# Shaping a minibinder for an amidohydrolase-related protein

Target sequence: MTAKVAQQYTSPATWRKVLEHYPTLRLDFAHYGKQYNPLAKPPLKALLENTITSEPWFKEIILLMQEYPNIFADFSFTGTDPRFYDQLKQYVDSIEDRQLAGTIMSRSLFGSDFTVNLSKVESYSNYLRIFEASPFSDEEIDGFARQNPMAFLRLDTPTAR

Starting binder sequence: MKLVVRAGDEEVEIPLDGARITLKELRSEDPREYVLRVYTKEYILAAHIVIKDGEPSYYILDNQGRPRPITLRLKPN

The two are predicted to dock like this:
């Protein structure tokens, strides 16, 4: 069973009650849990210092990834901010638990079931350009953009197609 | 030395002592684009600035991914 979670109304942690009963449930948390308030007008200092990896919902997703085998998160919308990729790279590189670091790297998705708003075509091109210019290696980029989505969708085995 | 980022009436100073600064090309033309990254000495991202040909030349992205023009200057400690 596969589901994508819209992050606007329900924290990732609330899914724990579902996962306790369905521990193999395949979940993708959109935006890596980033909440967006279209009416927000943050000060310049906050925009410069925005630390997405310190936010509570990001941390909740990481905890769920550590505890459950089929928890994924994607870069939709969040990845239009190039600071996200720098912060994610720094976060993963700083983790002492290298098994958790590998889990995060294998469960992060670029472009999975991401719906492009046609009025945002320039934004999608910018989204792709920012991703390709991220601090990640070519192998890591191939992971996010191809290998991990295939694993999430159960398309990564070479058996009968 | 500090990097001063200004947007409208707002101004932020980013210390450059011990900072790591990188410049990466995103696009070679139409328009030419670079990303300037400033990391603190603790290797925490302190600024991510898009640089484009033309005027205005410097931008940050707001929390909705829209470009917001800024100006940059250097200020002694």
């Amino acid at each position: 069973m596969t589901a994508k979670v819209a992050q606007q109304y329900t924290s990732p942690a609330t899914w724990r009650k579902v996962l306790e009963h369905y521990p193999t449930l395949r979940l993708d948390f959109a935006h890596y849990g980033k909440q967006y308030n279209p009416l927000a007008k943050p000060p310049l200092k906050a925009l410069l210092e925005n630390t997405i990896t310190s936010e509570p919902w990001f941390k909740e997703i990481i905890l769920l990834m550590q505890e459950y085998p089929n928890i994924f998160a994607d870069f939709s919308f969040t990845g239009t901010d190039p600071r996200f990729y720098d912060q994610l790279k720094q976060y993963v590189d700083s983790i002492e638990d290298r098994q958790l670091a590998g889990t995060i790297m294998s469960r992060s998705l670029f472009g999975s079931d991401f719906t492009v708003n046609l009025s945002k075509v320039e934004s999608y091109s910018n989204y792709l350009r920012i991703f390709e210019a991220s601090p990640f290696s070519d192998e890591e980029i191939d992971g996010f953009a191809r290998q991990n989505p295939m694993a999430f969708l159960r398309l990564d085995t070479p058996t009968a197609r | 030395m500090k990097l001063v980022v200004r947007a409208g009436d707002e101004e932020v100073e980013i210390p450059l002592d011990g900072a790591r600064i990188t410049l990466k090309e995103l696009r070679s033309e139409d328009p030419r684009e670079y990303v300037l990254r400033v990391y603190t000495k603790e290797y925490i991202l302190a600024a991510h600035i898009v640089i484009k040909d033309g005027e205005p030349s410097y931008y940050i992205l707001d929390n909705q991914g829209r470009p917001r023009p800024i100006t940059l200057r250097l200020k002694p400690n």

The target is an amidohydrolase-related domain-containing protein from a bioreactor metagenome, possibly just one domain of it. The site spans the helices and loops around its residues 36–50, 81–93 and 131–136. The 77-residue binder begins without a reliable placement on the target.

All structures and outcomes here are computed predictions, not measurements. Each step is compared with the parent, the best design so far, and every change is to the binder.

## Strand 5 and its surroundings

Q: Step 1 makes V5I/I44T in the starting binder. What happens?

A: The variant comes out ahead in the prediction and becomes the parent. I5, in strand 1, only grazes target L44, and T44, in strand 5, has no consistent partner. With no dependable earlier pose to compare, the contacts do not explain the gain.

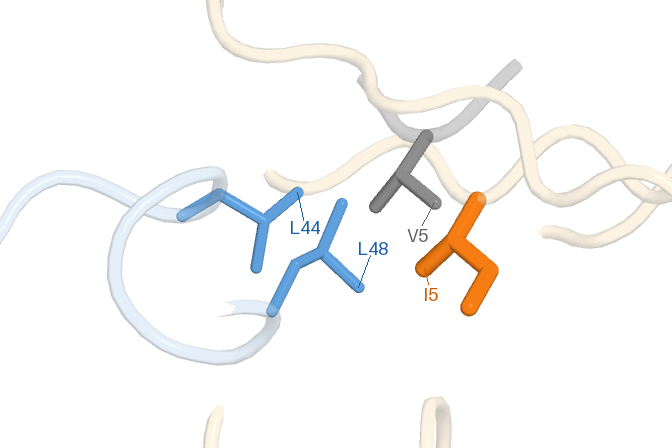
V5I near target L44 and L48, with the old side chain gray, the new one orange and target residues blue, as in all close-ups. In every panel, a dashed line is a polar contact in that particular model; the text follows the consensus of the predictions, so the two can differ.

Q: Step 2 introduces A46P/L61N. How does it fare?

A: The modelled interaction gets much stronger, and both changes are kept. In strand 5, A46 brushed target L48, whereas P46 rests against target D86. In strand 6, L61 lay against target P82, N126 and I130, while polar N61 merely skims P82. The binder shifts away from target R129, and binder R20 gains a hydrogen bond to target Q90 and a salt bridge to D93. The new placement probably matters, but neither change can be credited alone.

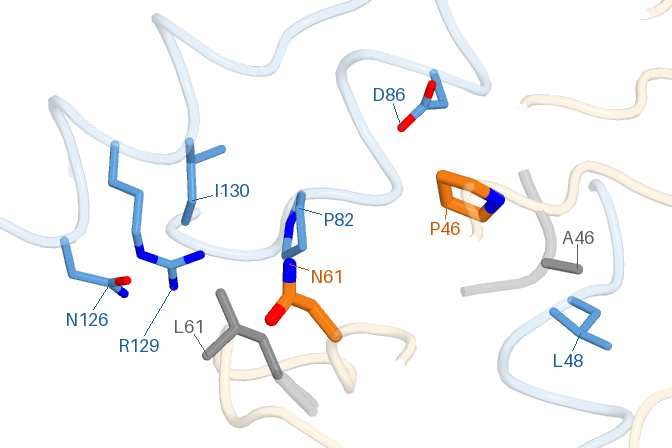
A46P/L61N with target L48, P82, D86, N126 and I130.

Q: What does E10Q/Y43E do in step 3?

A: The prediction is essentially unchanged, so the parent stays. Q10, in strand 2, keeps the glutamate's packing on target P43 and L44 and its hydrogen bond to the L44 backbone. In the loop, E43 retains the tyrosine's contacts with target L48 and N50 but trades E49 for a salt bridge to K45, which may offset losing the ring.

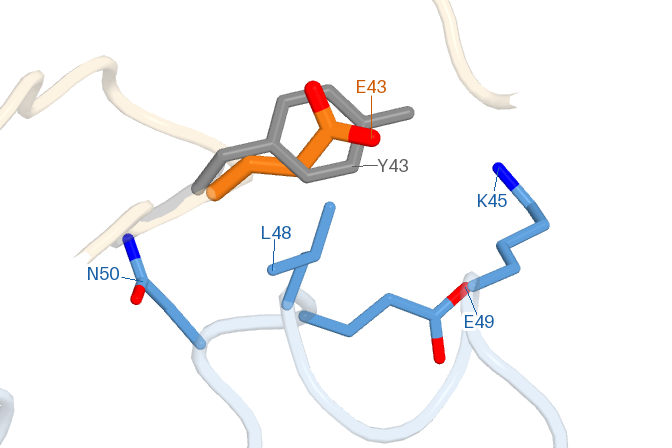
Y43E with target K45, L48, E49 and N50.

Q: Step 4 tries T44I/P46A. What follows?

A: This underperforms in silico and is dropped. In the parent, T44 hydrogen-bonds to target N50 and the L48 backbone and, like P46, packs against D86. I44 has no lasting contact, and A46 just grazes target L48. The pose moves, and binder R20 loses both partners. Threonine's hydroxyl plausibly suits this polar patch better than isoleucine, though the proline is removed at the same time.

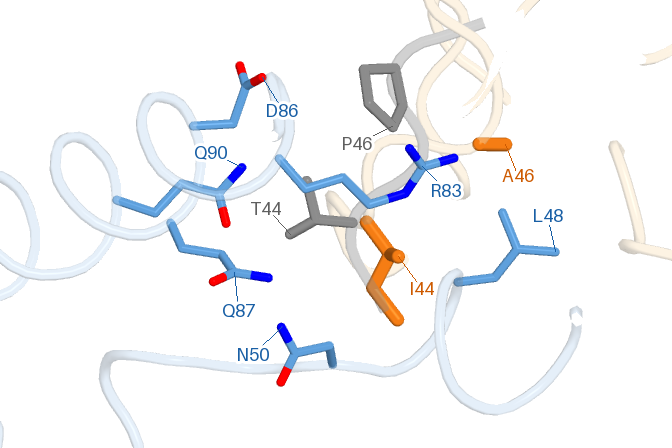
T44I/P46A with target L48, N50, D86 and Q90.

Q: And E10K/E42Q, in step 5?

A: The variant is predicted to bind about as well, and the parent stands. K10 still touches target L44, without the glutamate's hydrogen bond or P43 contact. Loop residue 42 bonds to target N50 backbone to backbone before and after, which likely leaves its side chain free to vary.

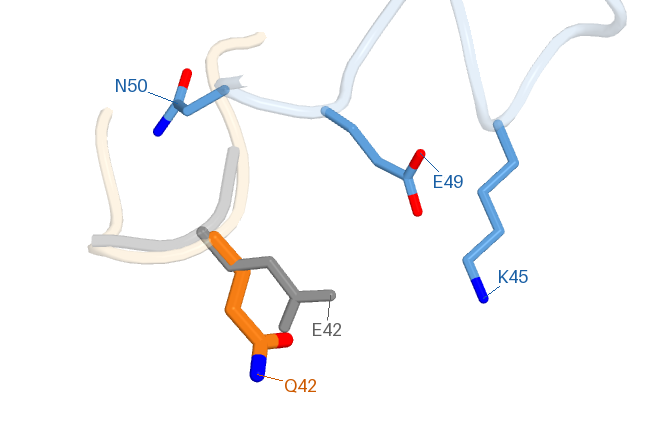
E42Q with target K45, E49 and N50.

## Opposite target D86 and A133

Q: Step 6 brings in K24M/R37Y. What is the result?

A: The modelled interface deteriorates sharply, and the pair is discarded. K24, in strand 3, hydrogen-bonded to the backbone of target E132 and S134; M24 only leans on P82 and A133. R37, in strand 4, formed a salt bridge with target D86, bonded to the A133 backbone and lay against P135; Y37 rests on R83 instead. The pose shifts too. Backbone carbonyls and aspartate welcome positively charged donors, so losing two is a likely cause.

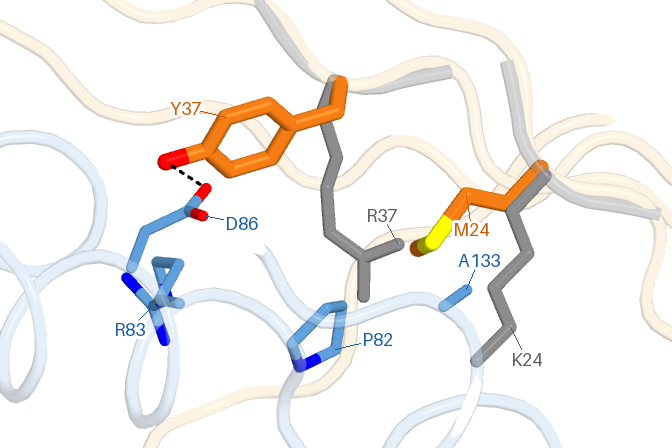
K24M/R37Y with target P82, R83, D86 and A133, the old binder overlaid on the new pose.

Q: How does step 7, R37K/E42K, compare?

A: It comes out behind in the prediction and is not kept. K37 preserves the links to target D86 and A133 but misses P135, while K42 keeps its backbone bond to target N50. Binder R20 loses target Q90 and D93, and binder P46 leaves D86. Arginine's broad, flat tip may fit better than lysine's, although the charge reversal at 42 could contribute.

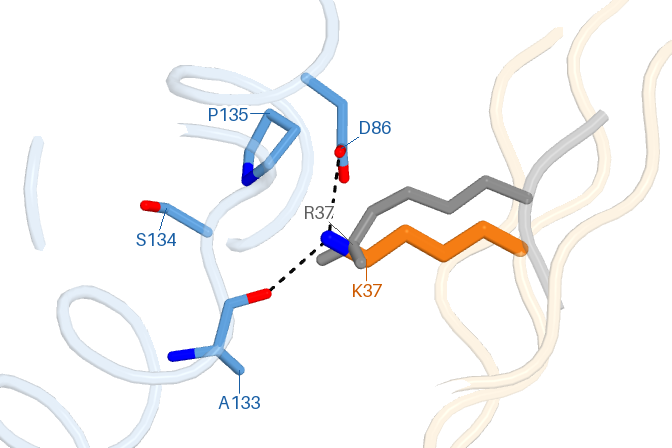
R37K with target D86, A133, S134 and P135.

## Along the target's L44–L48 helix

Q: Step 8 tests Y43F/R68E. What is the effect?

A: The modelled interaction holds level, leaving the parent in place. F43 keeps the tyrosine's contacts with target L48, E49 and N50 and adds K45, suggesting the hydroxyl is dispensable. In strand 7, R68 only skimmed target P42, P43, L44 and L47; E68 forms a salt bridge with target K41. Binder R20 loses its partners, however, perhaps cancelling any benefit.

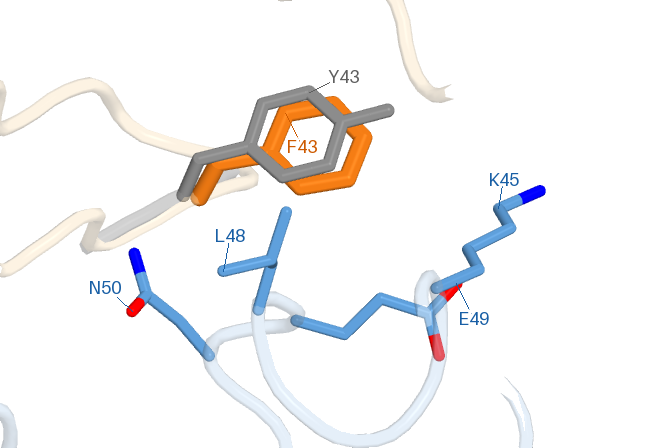
Y43F with target K45, L48, E49 and N50.

Q: What about A7S/Y43F in step 9?

A: It ties with the parent in silico and is set aside. In strand 1, S7 sits against target L44 just as alanine did, and F43 again adds target K45 to the tyrosine's contacts. Both changes roughly preserve shape, which probably explains the tolerance.

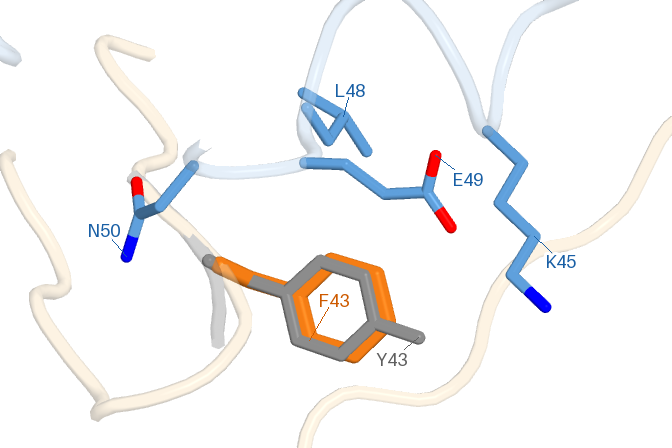
Y43F beside target K45, L48, E49 and N50.

Q: Step 10 makes the single change I5V. What happens?

A: The variant is predicted to bind better and becomes the parent. I5 barely reached target L44 and L48, whereas V5 settles against L48, and binder Y39 gains a hydrogen bond to target D86. The smaller side chain may let the surfaces sit closer. This hints that step 1 owed its gain to I44T, though the pose has since moved.

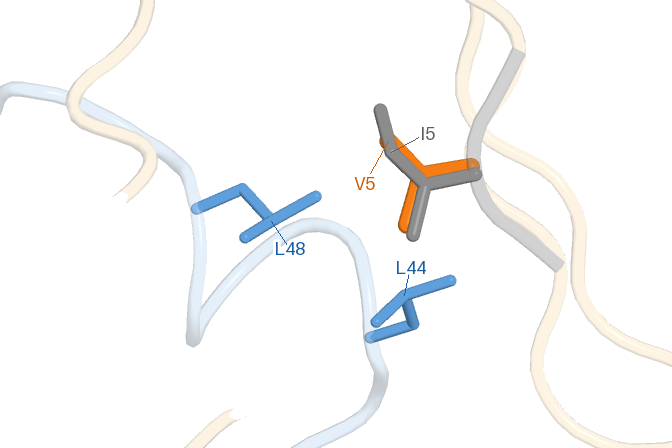
I5V with target L44 and L48.

Q: How does E42T/R68V do in step 11?

A: The modelled interface is much the same, so the parent remains. T42 maintains the backbone bond to target N50, although binder K41 loses its own. V68 gives up the arginine's faint contacts around target L44. Neither original side chain appears to contribute much.

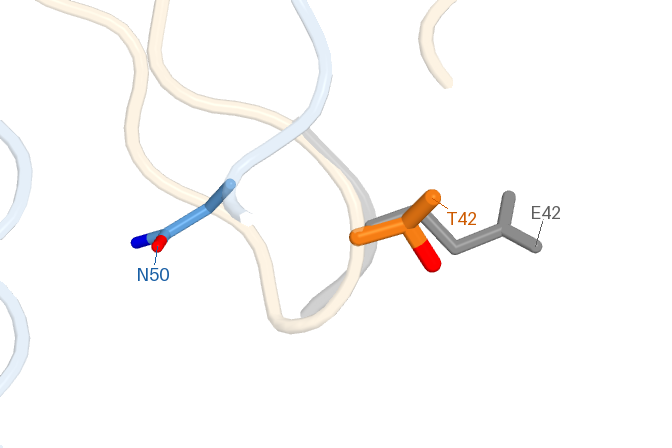
E42T with target N50.

Q: Step 12 combines V5I/L45A. With what outcome?

A: The modelled interaction gets weaker, and neither change is kept. I5 contacts target L44 as well as L48. In strand 5, L45 grazed target L48, and A45 bonds to it backbone to backbone, while binder K41 loses target N50. These contacts do not readily explain the decline, but it agrees with the preference for valine in step 10.

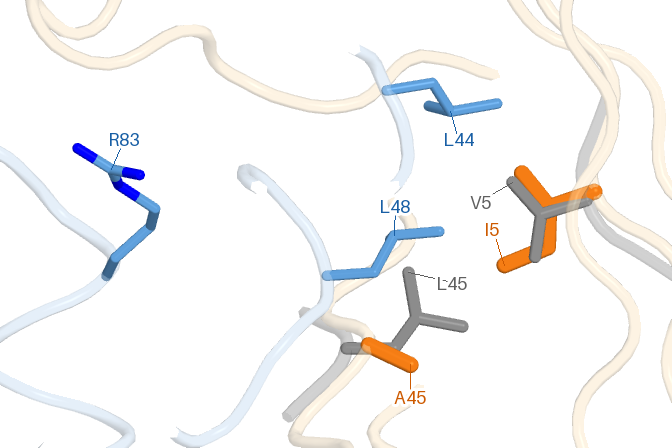
V5I/L45A with target L44, L48 and R83.

## Facing the target's loops

Q: What comes of K24V/T40A in step 13?

A: The variant falls far behind in the prediction and is dropped. V24 has no stable contact, forfeiting the lysine's bonds to the backbone of target E132 and S134. Loop residue 40 switches its backbone bond from target Q90 to N50. Both replacements of K24 accompany large setbacks, suggesting that its long reach and amino group matter, though neither is tested alone.

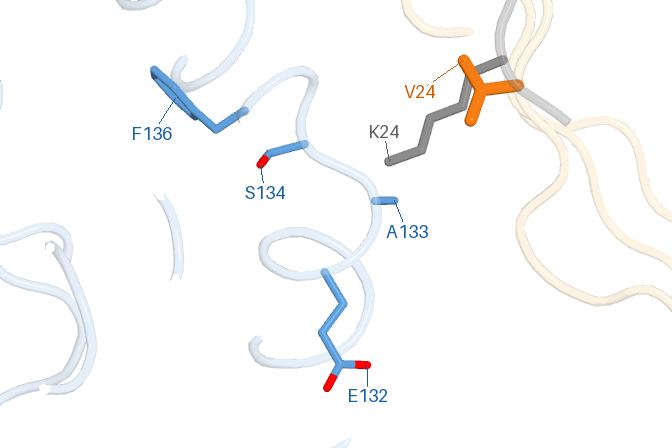
K24V with target E132, A133, S134 and F136.

Q: Step 14 introduces H48R/Q64R. How does it fare?

A: It outperforms in silico and becomes the parent. In strand 5, H48 brushed target A133, while R48 has no regular partner. Loop residue R64, like the glutamine, lies against target P38 and bonds to its backbone. Binder L26 gains packing on target E132 and binder I60 on L48, while binder D62 leaves L47. The benefit may be indirect, since the changed residues gain no contacts themselves.

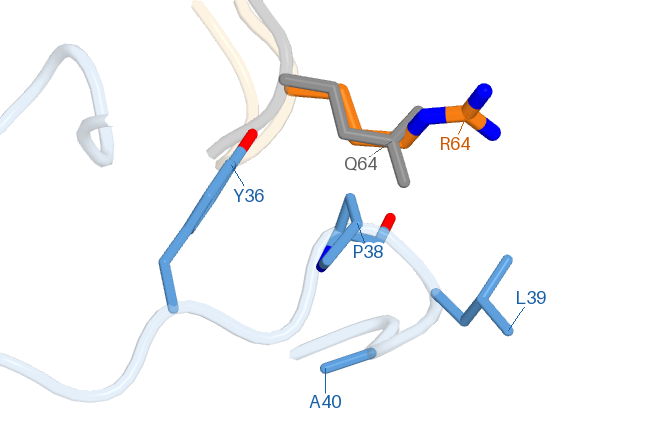
Q64R with target Y36, P38, L39 and A40.

Q: What does N63F/R64E do in step 15?

A: The variant is predicted to bind worse, so the parent stays. In the loop, F63 keeps contact with target Y36 and P42 and adds L47, D81 and R83, but loses the asparagine's hydrogen bonds to the N37 and A40 backbone. E64 only skims target Y36, P38 and L39. Unlike glutamine or arginine, glutamate cannot donate to a carbonyl. Extra packing apparently fails to replace the lost bonds.

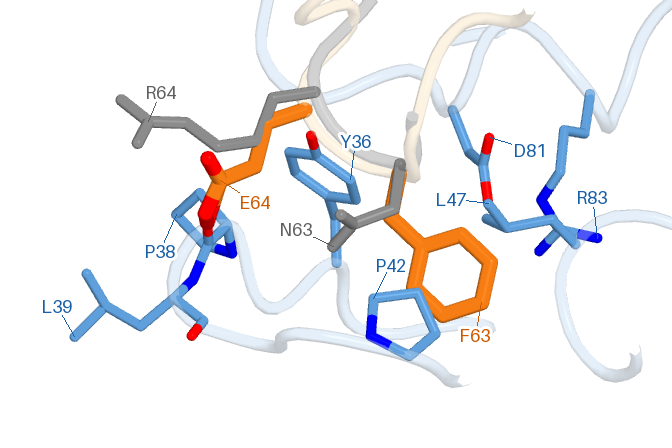
N63F/R64E with target Y36, P38, P42, L47, D81 and R83.

## The L48 surface

Q: Step 16 pairs V12I/Y43V. What follows?

A: The modelled interface deteriorates greatly, and the pair is discarded. In strand 2, V12 touched target L44, K45 and L48, but I12 misses L48. V43 keeps target L48 and gains a backbone bond to N50, yet loses E49. Binder V5 also leaves L48, and binder R20 loses target D93. Bulk at 12 may disturb the fit. Valine at 43 may also be too short, since the longer glutamate and phenylalanine were tolerated.

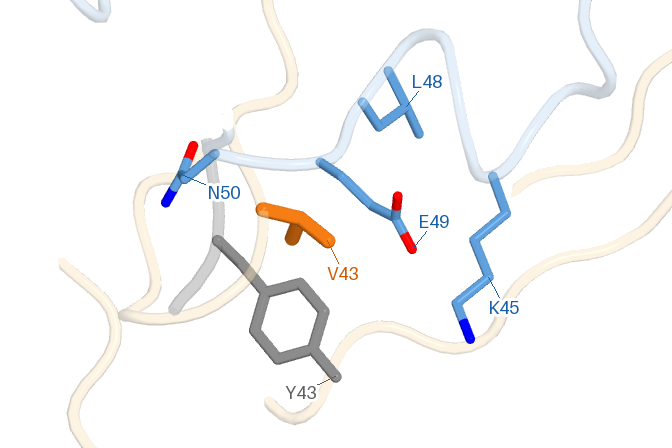
Y43V with target K45, L48, E49 and N50.

## What this target wants

The best design comes from step 14 and carries I44T/A46P/L61N/H48R/Q64R. It is far ahead of the start in the prediction, with a confidently modelled interface.

Final binder sequence: MKLVVRAGDEEVEIPLDGARITLKELRSEDPREYVLRVYTKEYTLPARIVIKDGEPSYYINDNRGRPRPITLRLKPN

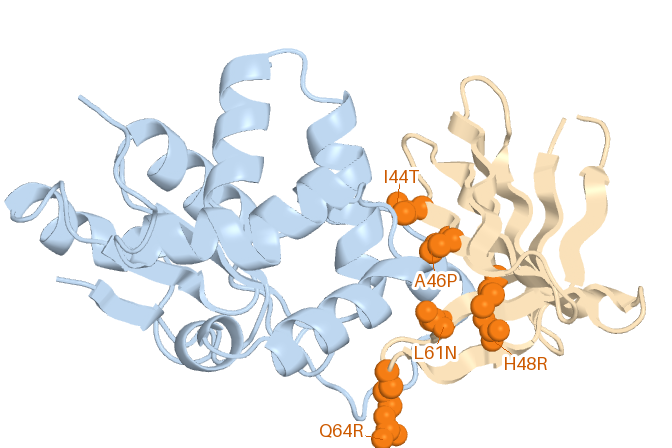
The final complex, with the target pale blue, the binder pale orange and side chains that differ from the start as orange spheres.

The predictions favor compact side chains against target L44 and L48: valine at binder positions 5 and 12, and alanine or serine at 7. Binder I60 and Y43 complete this packing, with phenylalanine or glutamate also tolerated at 43.

Elsewhere they favor positive charge and hydrogen-bond donors. Binder R37 pairs with target D86, R20 with D93, and K24 with the backbone of E132 and S134. Binder N63 and R64 bond to the backbone of the target loop from Y36 to A40. Binder T44, P46 and Y39 meet target D86, and the two hydroxyl-bearing residues also contact Q90. Binder positions 10 and 68 look permissive, and 42 accepts glutamine or threonine.

The predictions argue against extra bulk at binder positions 5 and 12, hydrophobic replacements at 24, 44 or 63, replacing R37, valine at 43 and an acid at 64. Only the preference at position 5 is tested alone, so the rest are inferences from paired changes.